Nanobody variants against a yeast NTF2-related export protein

The target was an NTF2-related export protein from Saccharomycetales, the budding yeasts, and the sequence used may be a single domain of it. The site spanned helix, strand and loop residues, mixing aromatic side chains and methionines with polar amides. The binder was a 119-residue nanobody. All the structures and outcomes here were computed, and none was measured in a lab.

Target sequence: MTESHSFYNQFFKALDGYRQNLPQFLRPDTAIVWCGNPIGGGEAFLQMYAQMPETQHDVTEYNVHPLMGGNGAISMTLNTSGKVKFGSERGQNVMGFSAIFFLRKDPGSSQVQITSMSYRLVHKPSDATLQM

Starting nanobody: QGQLVESGGGLVQPGGSLRLSCADAGSTFNYLFKAWYRQAPGKERELVARIFFFGLPEYADFVKGRFTISRDNAKSTLYLQMNSLKPEDTAMYYCARLDLEGFGLRMYWGQGTRVTVSA

This is the structural model for those sequences.
Amino acid sequence: MTESHSFYNQFFKALDGYRQNLPQFLRPDTAIVWCGNPIGGGEAFLQMYAQMPETQHDVTEYNVHPLMGGNGAISMTLNTSGKVKFGSERGQNVMGFSAIFFLRKDPGSSQVQITSMSYRLVHKPSDATLQM
Amino acid sequence: QGQLVESGGGLVQPGGSLRLSCADAGSTFNYLFKAWYRQAPGKERELVARIFFFGLPEYADFVKGRFTISRDNAKSTLYLQMNSLKPEDTAMYYCARLDLEGFGLRMYWGQGTRVTVSA
């Protein structure tokens, strides 16, 4: 609980304005799917985010599910969702987001690592045109 | 291989307008942004405008509200509306797409369309 809450606060803070802090969460073999695109590890993710505008994430909901860990490691899944603003202009370009993380903390480590993550922008529906 | 094909360049007087088009026949869901770059003789290629797949446009400072980037996803076409053109806008204009492909970013380029602004 506390570990997951601390993790997503630190991660999104890094993503939103302290991107030099992102590498602490990532590995060369971190499995990433970003808006449907496979990203080949932490370095590729950092290179992609260097091209992104400023972001501001507001996590409004989360769920944590502990997983069976091996070798004394702590493992969990963490689902987060909320809103993200792109760019610096107030009230502009706000979308929903959902991000799923598989997290691992090895014994003797103070750092939670992302083993995999999936991030998706959630399109805001206008009027419902769905078939019922 | 991207198949980006620009059109709409030409000769125009200062203060005039042009609309550049870019047909992007290489359909992909895996792009980060589409963009217009330009290169004047003897200068480095520079970003003019880009639009991210989620719709956010960004402009170089020298644009100063004179240009508008847009797209028509149904036609896979990118546009650049250029107003209040100045002689310093004279350049070869290139359409580009930055794709997300596995181990990194890959930029695809068109062949360019020439814009000349002179009396």

Numbering runs sequentially along each chain, with no antibody scheme applied. At the start, the nanobody's CDR2 loop set F52, F53, F54 and L56 against a patch that included target W34, P53, F86 and L121. L32 in CDR1 and L98, L100 and L105 in CDR3 gathered around the target helix bearing M48 and Q51, while binder G102 and F103 met target G40. Each step was made from and compared with the current lead, meaning the best design so far, which was initially the starting nanobody.

Step 1 tried F52Y+F54L, and predicted affinity fell. Y52 added a hydrogen bond to the backbone of target Q51 and contact with target M52. The smaller L54 kept target F86 and L121 and reached M95, but let go of M52 and P53. Losing that ring may have outweighed the new bond, though neither mutation was tested alone.

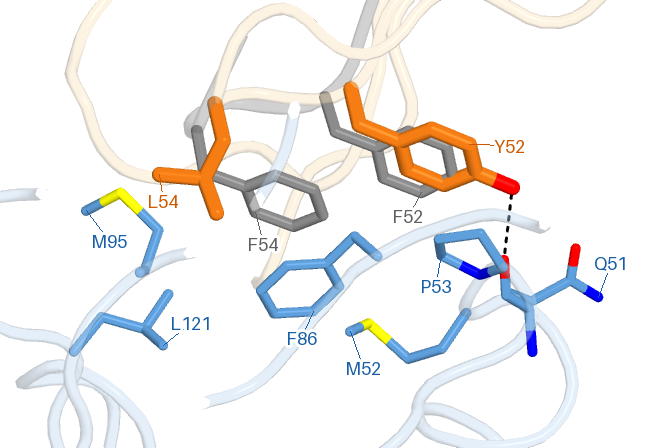
F52Y+F54L near target Q51, M52, P53, F86, M95 and L121, with old side chains in gray, new ones in orange and target residues in blue. Each close-up shows one of several predicted models, with close polar atoms joined by dashes; a bond that most other predictions lack is treated as absent in the text.

With R50Y in step 2, predicted affinity was far lower. The arginine had only grazed target Q51, yet the tyrosine variant could not be placed reliably on the target. So light a contact does not explain the loss, although a rigid ring may fit poorly where a flexible, charged side chain sat.

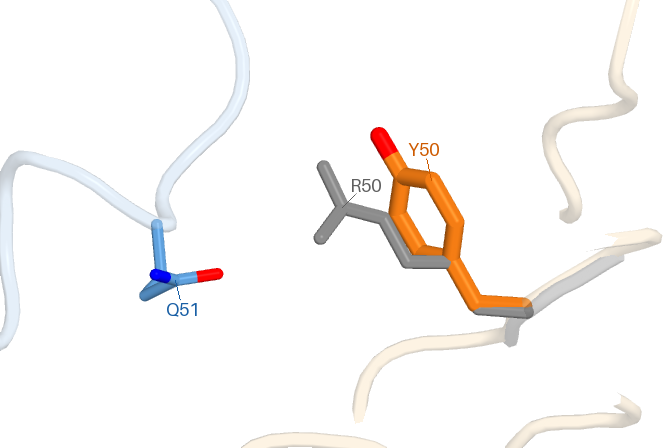
R50Y beside target Q51, with the variant laid onto the earlier design's pose.

Step 3 combined F52Q+L105E, and predicted affinity fell sharply. Binder F52 had rested on target P53, and binder L105 on target Q47 and M48. With polar and charged groups replacing them, no convincing complex emerged, plausibly because proline and methionine offer such groups little in return for shedding water.

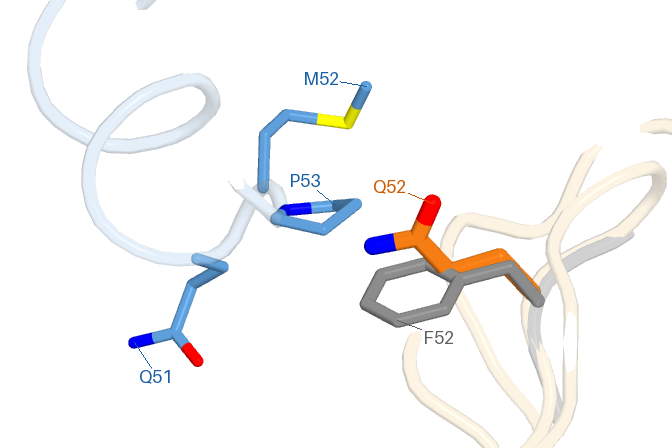
F52Q near target Q51, M52 and P53, overlaid on the earlier pose.

Step 4 made the single mutation F103G in CDR3, and predicted affinity rose. The phenylalanine had leaned on target G40, whose backbone was hydrogen bonded to that of binder G102. After the mutation, binder G103 made the bond instead. Glycine has no side chain and tolerates unusual backbone angles, which probably let the two loops meet more comfortably. This variant became the current lead.

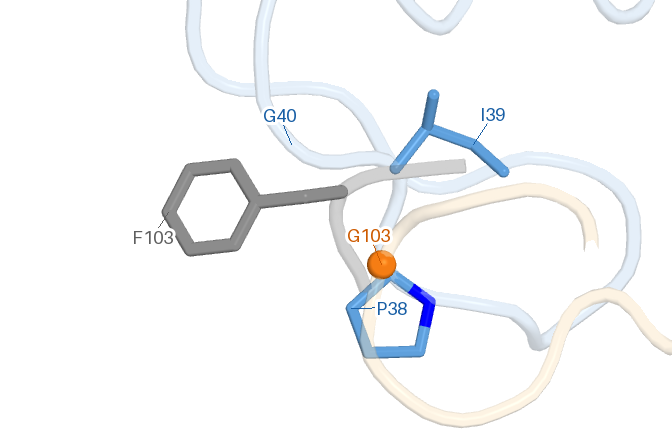
F103G alongside target P38, I39 and G40.

In step 5, L32G+L100D gave much lower predicted affinity. Binder L100 had nestled against target W34, N37 and M48, while binder L32 had skimmed target M48, Q51 and M52. Neither replacement held a consistent contact. The nanobody shifted, picking up some contacts elsewhere as its F54 and L56 came off target P53. Removing nonpolar bulk and adding a charge probably left this patch poorly covered.

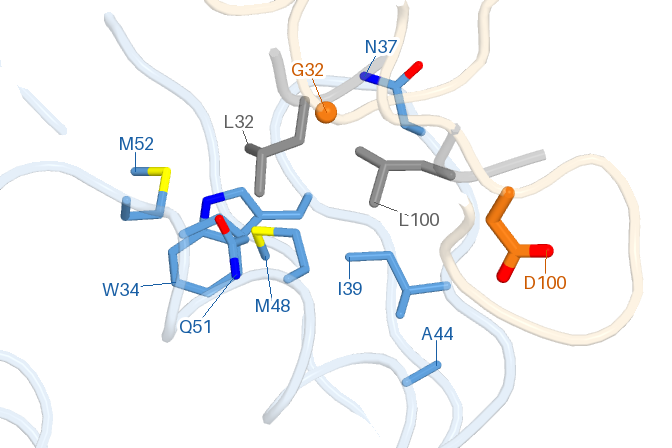
L32G+L100D with target residues including W34, N37, M48 and Q51.

N30D+L100V, in step 6, lowered predicted affinity. CDR1 position 30 brushed target N37 both before and after. The clearer change was at V100, which kept target M48 but lost W34 and N37, suggesting that valine was too short to span the patch.

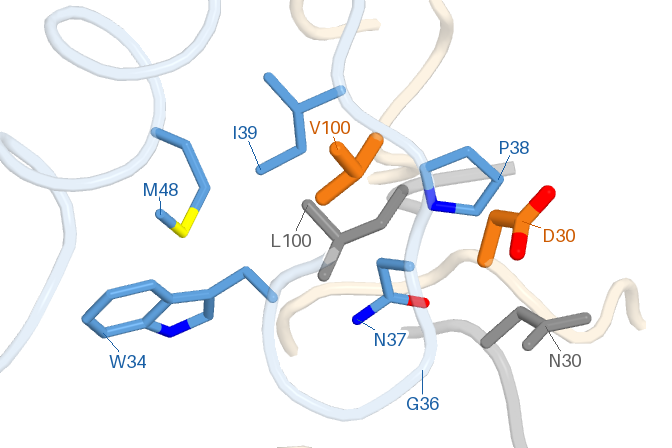
N30D+L100V with target residues including W34, N37, I39 and M48.

Step 7 paired R50H+G103L, and predicted affinity dropped steeply. The mutations replaced the arginine near target Q51 and the glycine bonded to target G40. The prediction settled on no dependable arrangement, so there were no new contacts from which to judge either one.

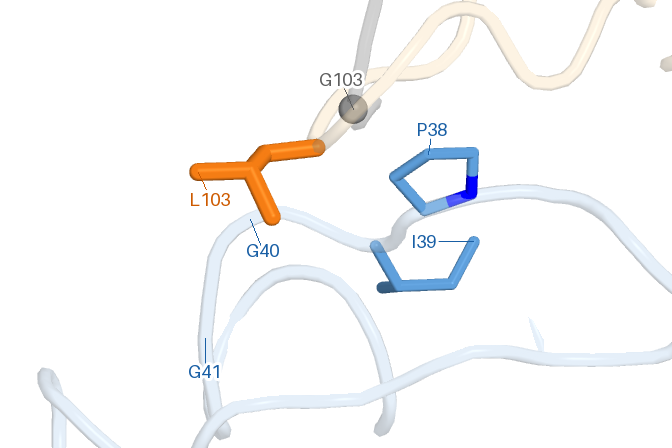
G103L near target P38, I39, G40 and G41, overlaid on the earlier pose.

Step 8 tested G103L alone, and predicted affinity was lower. L103 lost the backbone hydrogen bond and made only glancing contact with target G40, A44 and Q47. Binder F53 also left target L121, and binder L105 left target Q47. A side chain here seemed to hinder the close backbone approach. The milder loss than in step 7 suggested that R50H had done additional harm there.

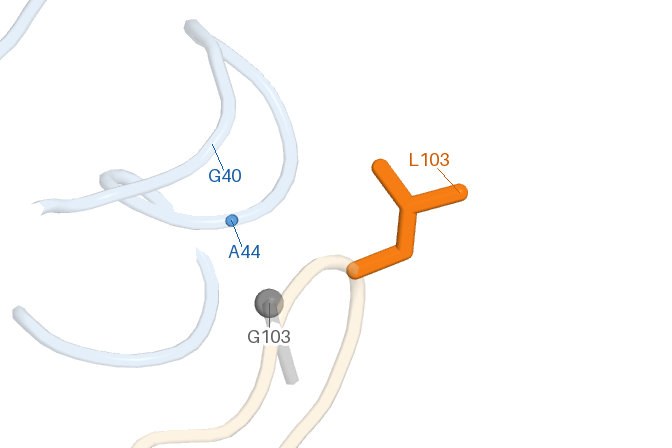
G103L beside target G40 and A44, with the old binder laid onto the new pose.

For F54T+G103H in step 9, predicted affinity fell. Binder F54 had covered target M52, P53, F86 and L121, whereas the small threonine reached just F86 and M95. H103 hardly met target A44, and the bond to target G40 moved back to binder G102. Either change could have contributed.

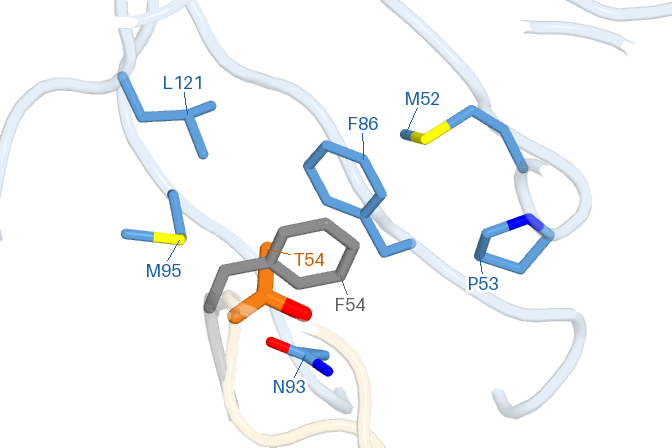
F54T among target M52, P53, F86, N93, M95 and L121.

Step 10 introduced G55L+L105H, and predicted affinity was far lower. G55 in CDR2 had made no lasting target contact, while binder L105 had lain against target Q47 and M48. The variant had no trustworthy placement. Leucine may have strained the CDR2 turn, or the more polar histidine may have suited the target helix poorly.

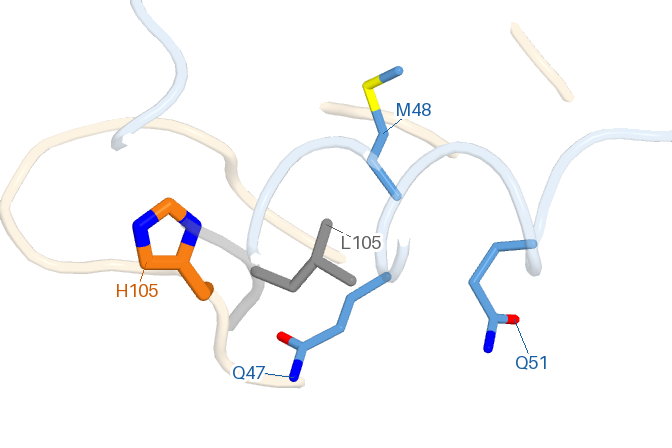
L105H near target Q47, M48 and Q51, overlaid on the earlier pose.

Step 11 changed CDR1 with N30S+F33L, and predicted affinity went down. S30 gained a hydrogen bond to target N37, and L33 lost the phenylalanine's faint contact with target Q51. These contacts do not readily account for the result, though the ring may have helped support the nanobody's own loops.

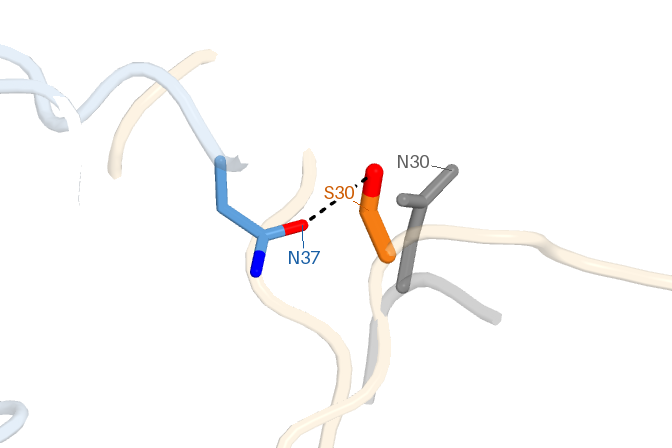
N30S next to target N37.

Step 12 brought L56F+R106K, and predicted affinity was higher. In CDR2, F56 kept the leucine's contacts with target P53, F86 and N93 and extended to G87, while binder F52 gained target M52. Position 106 in CDR3 had no regular target partner in either form. A broad ring covering more surface is the likelier explanation, but the mutations were not separated. Both joined F103G in the current lead.

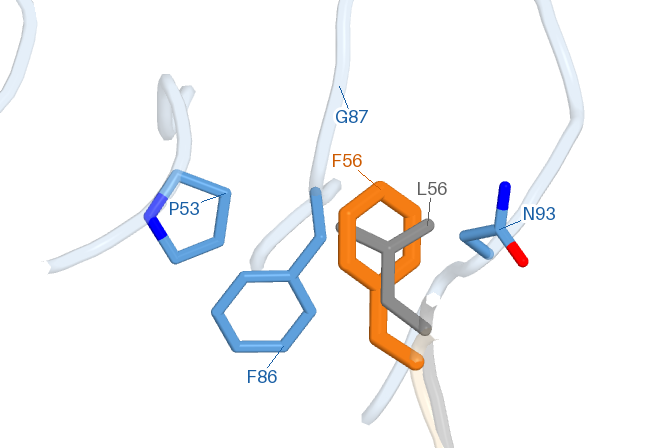
L56F with target P53, F86, G87 and N93.

With P57K+L100F in step 13, predicted affinity rose. F100 retained target W34, N37 and M48 and added I39, although binder F52 lost a contact with target Q51. Neither proline nor lysine at CDR2 position 57 engaged the target consistently. The larger nonpolar side chain plausibly filled the patch that valine and aspartate had failed to cover, though P57K may have contributed. The pair was carried into the current lead.

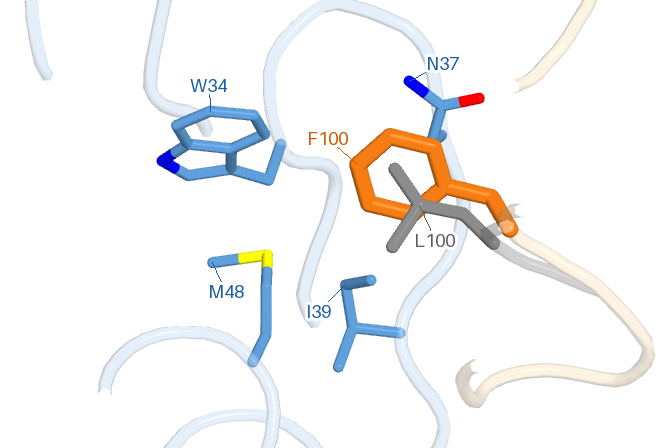
L100F with target W34, N37, I39 and M48.

Step 14 put two tyrosines into CDR3, L98Y+F100Y, and predicted affinity fell. Y98 stayed on target Q51, which gained a hydrogen bond from binder R50 and contact with binder F52. However, target W34 lost its contacts with binder positions 100, 32 and 53. The hydroxyl on Y100 may have unsettled the nonpolar cluster around that tryptophan.

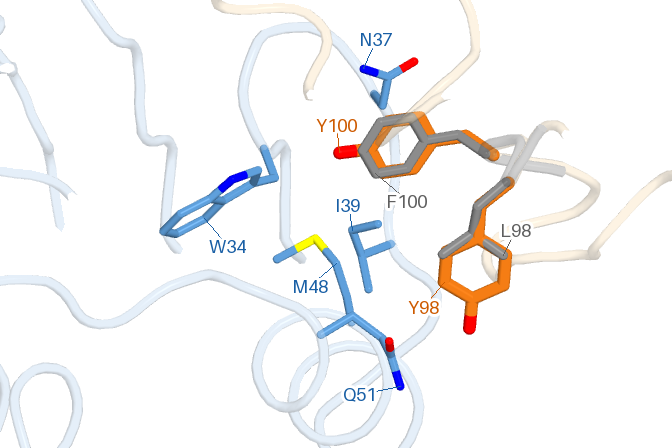
L98Y+F100Y with target W34, N37, I39, M48 and Q51.

F52E+E58M, in step 15, sent predicted affinity far lower. Binder F52 had covered target M52 and P53, while binder E58 had only brushed that proline. No reliable complex was predicted. As in step 3, a polar replacement for F52 accompanied a large loss, consistent with a need for a ring there, although both steps included a second mutation.

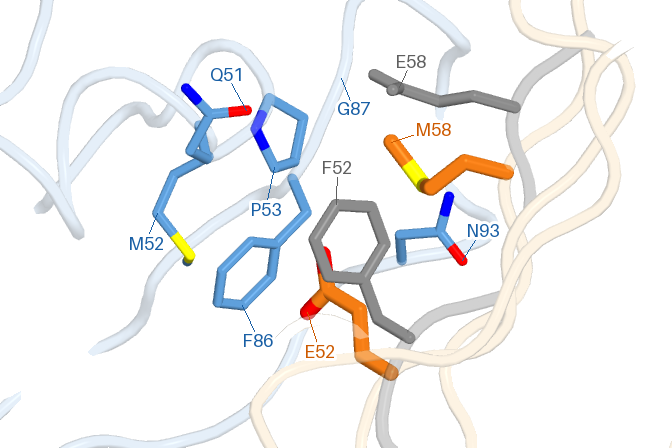
F52E+E58M with target Q51, M52, P53, F86, G87 and N93.

Step 16 tried F100Q by itself, and predicted affinity was lower. Glutamine gave up target W34 and I39 and only skimmed N37 and M48. The effects spread: binder L32 traded target W34 for Q51, binder G103 lost its bond to target G40, and binder L105 left target M48. The phenylalanine therefore appeared both to cover its own patch and to steady the rest of CDR3.

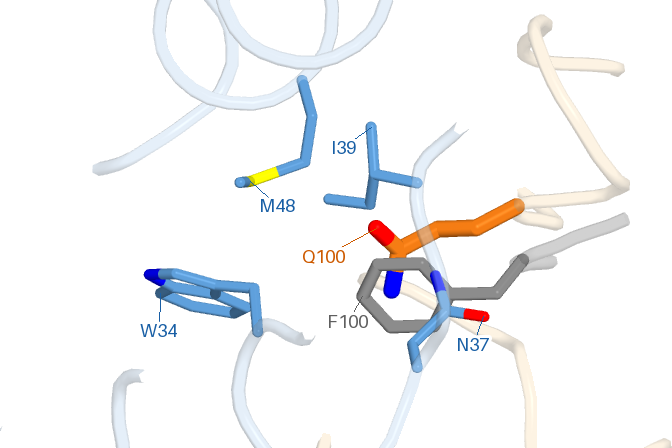
F100Q with target W34, N37, I39 and M48.

In step 17, F56Y+L98Y left predicted affinity essentially unchanged, and the current lead was kept. Y56 met the same target residues as the phenylalanine, namely P53, F86, G87 and N93. Y98 again sat on target Q51, which gained a hydrogen bond from binder R50. Unless their effects cancelled, both tyrosines were tolerated, pointing to F100Y as the likelier cause of the loss in step 14.

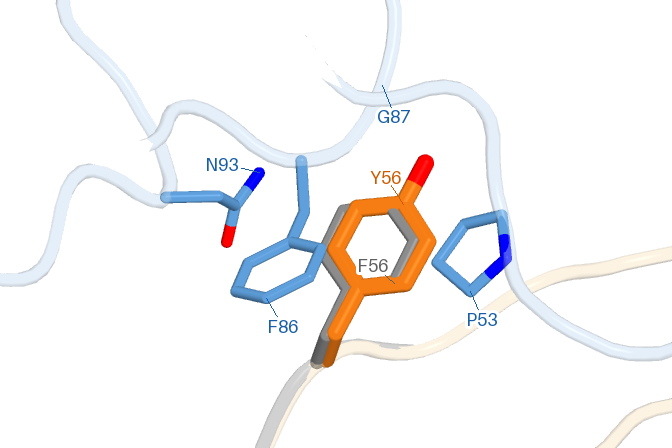
F56Y with target P53, F86, G87 and N93.

Step 18 made T28Y+L32I in CDR1, and predicted affinity fell. Position 28 had no stable target contact before or after. Binder L32 had rested on target W34, but I32 merely grazed target M48 and M52, and binder F53 lost the tryptophan too. Isoleucine branches closer to the backbone than leucine, so shape may have mattered here as well as nonpolar character.

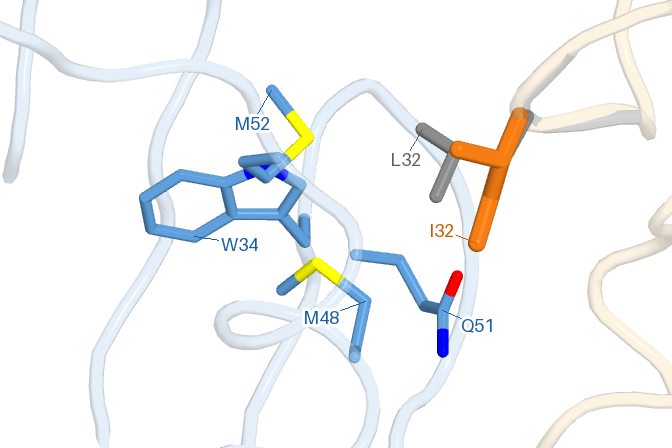
L32I with target W34, M48, Q51 and M52.

The best design overall came from step 13 and carried L56F+P57K+L100F+F103G+R106K. Its predicted affinity was far higher than that of the starting nanobody, and its interface was modelled with confidence.

Final nanobody: QGQLVESGGGLVQPGGSLRLSCADAGSTFNYLFKAWYRQAPGKERELVARIFFFGFKEYADFVKGRFTISRDNAKSTLYLQMNSLKPEDTAMYYCARLDFEGGGLKMYWGQGTRVTVSA

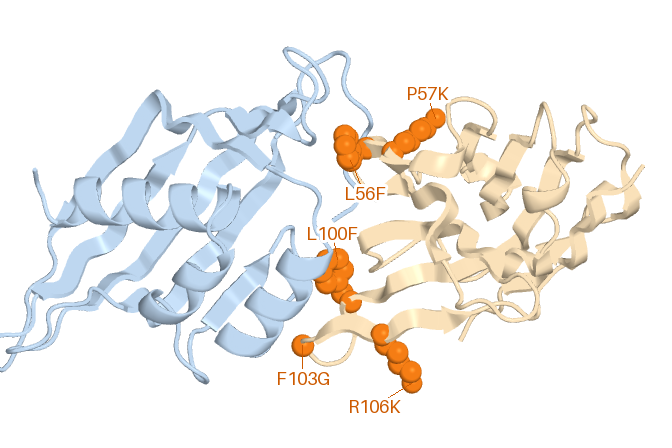
The whole final complex, with the target in pale blue, the binder in pale orange and side chains that differ from the start as orange spheres.

Against this target, the predictions favored a largely aromatic, nonpolar binding face. In CDR2, that meant F52 on target M52 and P53, F53 on target W34, C35 and L121, and F54 on target M52, F86, M95 and L121. Phenylalanine or tyrosine at binder position 56 covered target P53, F86, G87 and N93. Around target W34, the preferred binder residues were phenylalanine at 100 and leucine at 32. Glycine at binder position 103 made a backbone hydrogen bond to target G40, and binder R50 bonded to the backbone of target Q51 in the final model. Along the helix, binder L105 covered target M48, while leucine or tyrosine at binder position 98 appeared to suit target Q51.

The predictions disfavored replacing binder R50, putting a bulky side chain at 103, or making 100 smaller or more polar. With the caution that these mutations came in pairs, they also argued against polar or charged residues at binder positions 52 and 105 and smaller ones at 54. Extra hydrogen bonds did not rescue variants that gave up nonpolar contact, so the favored binder kept that surface closely covered and left room for its CDR3 backbone to meet the target's.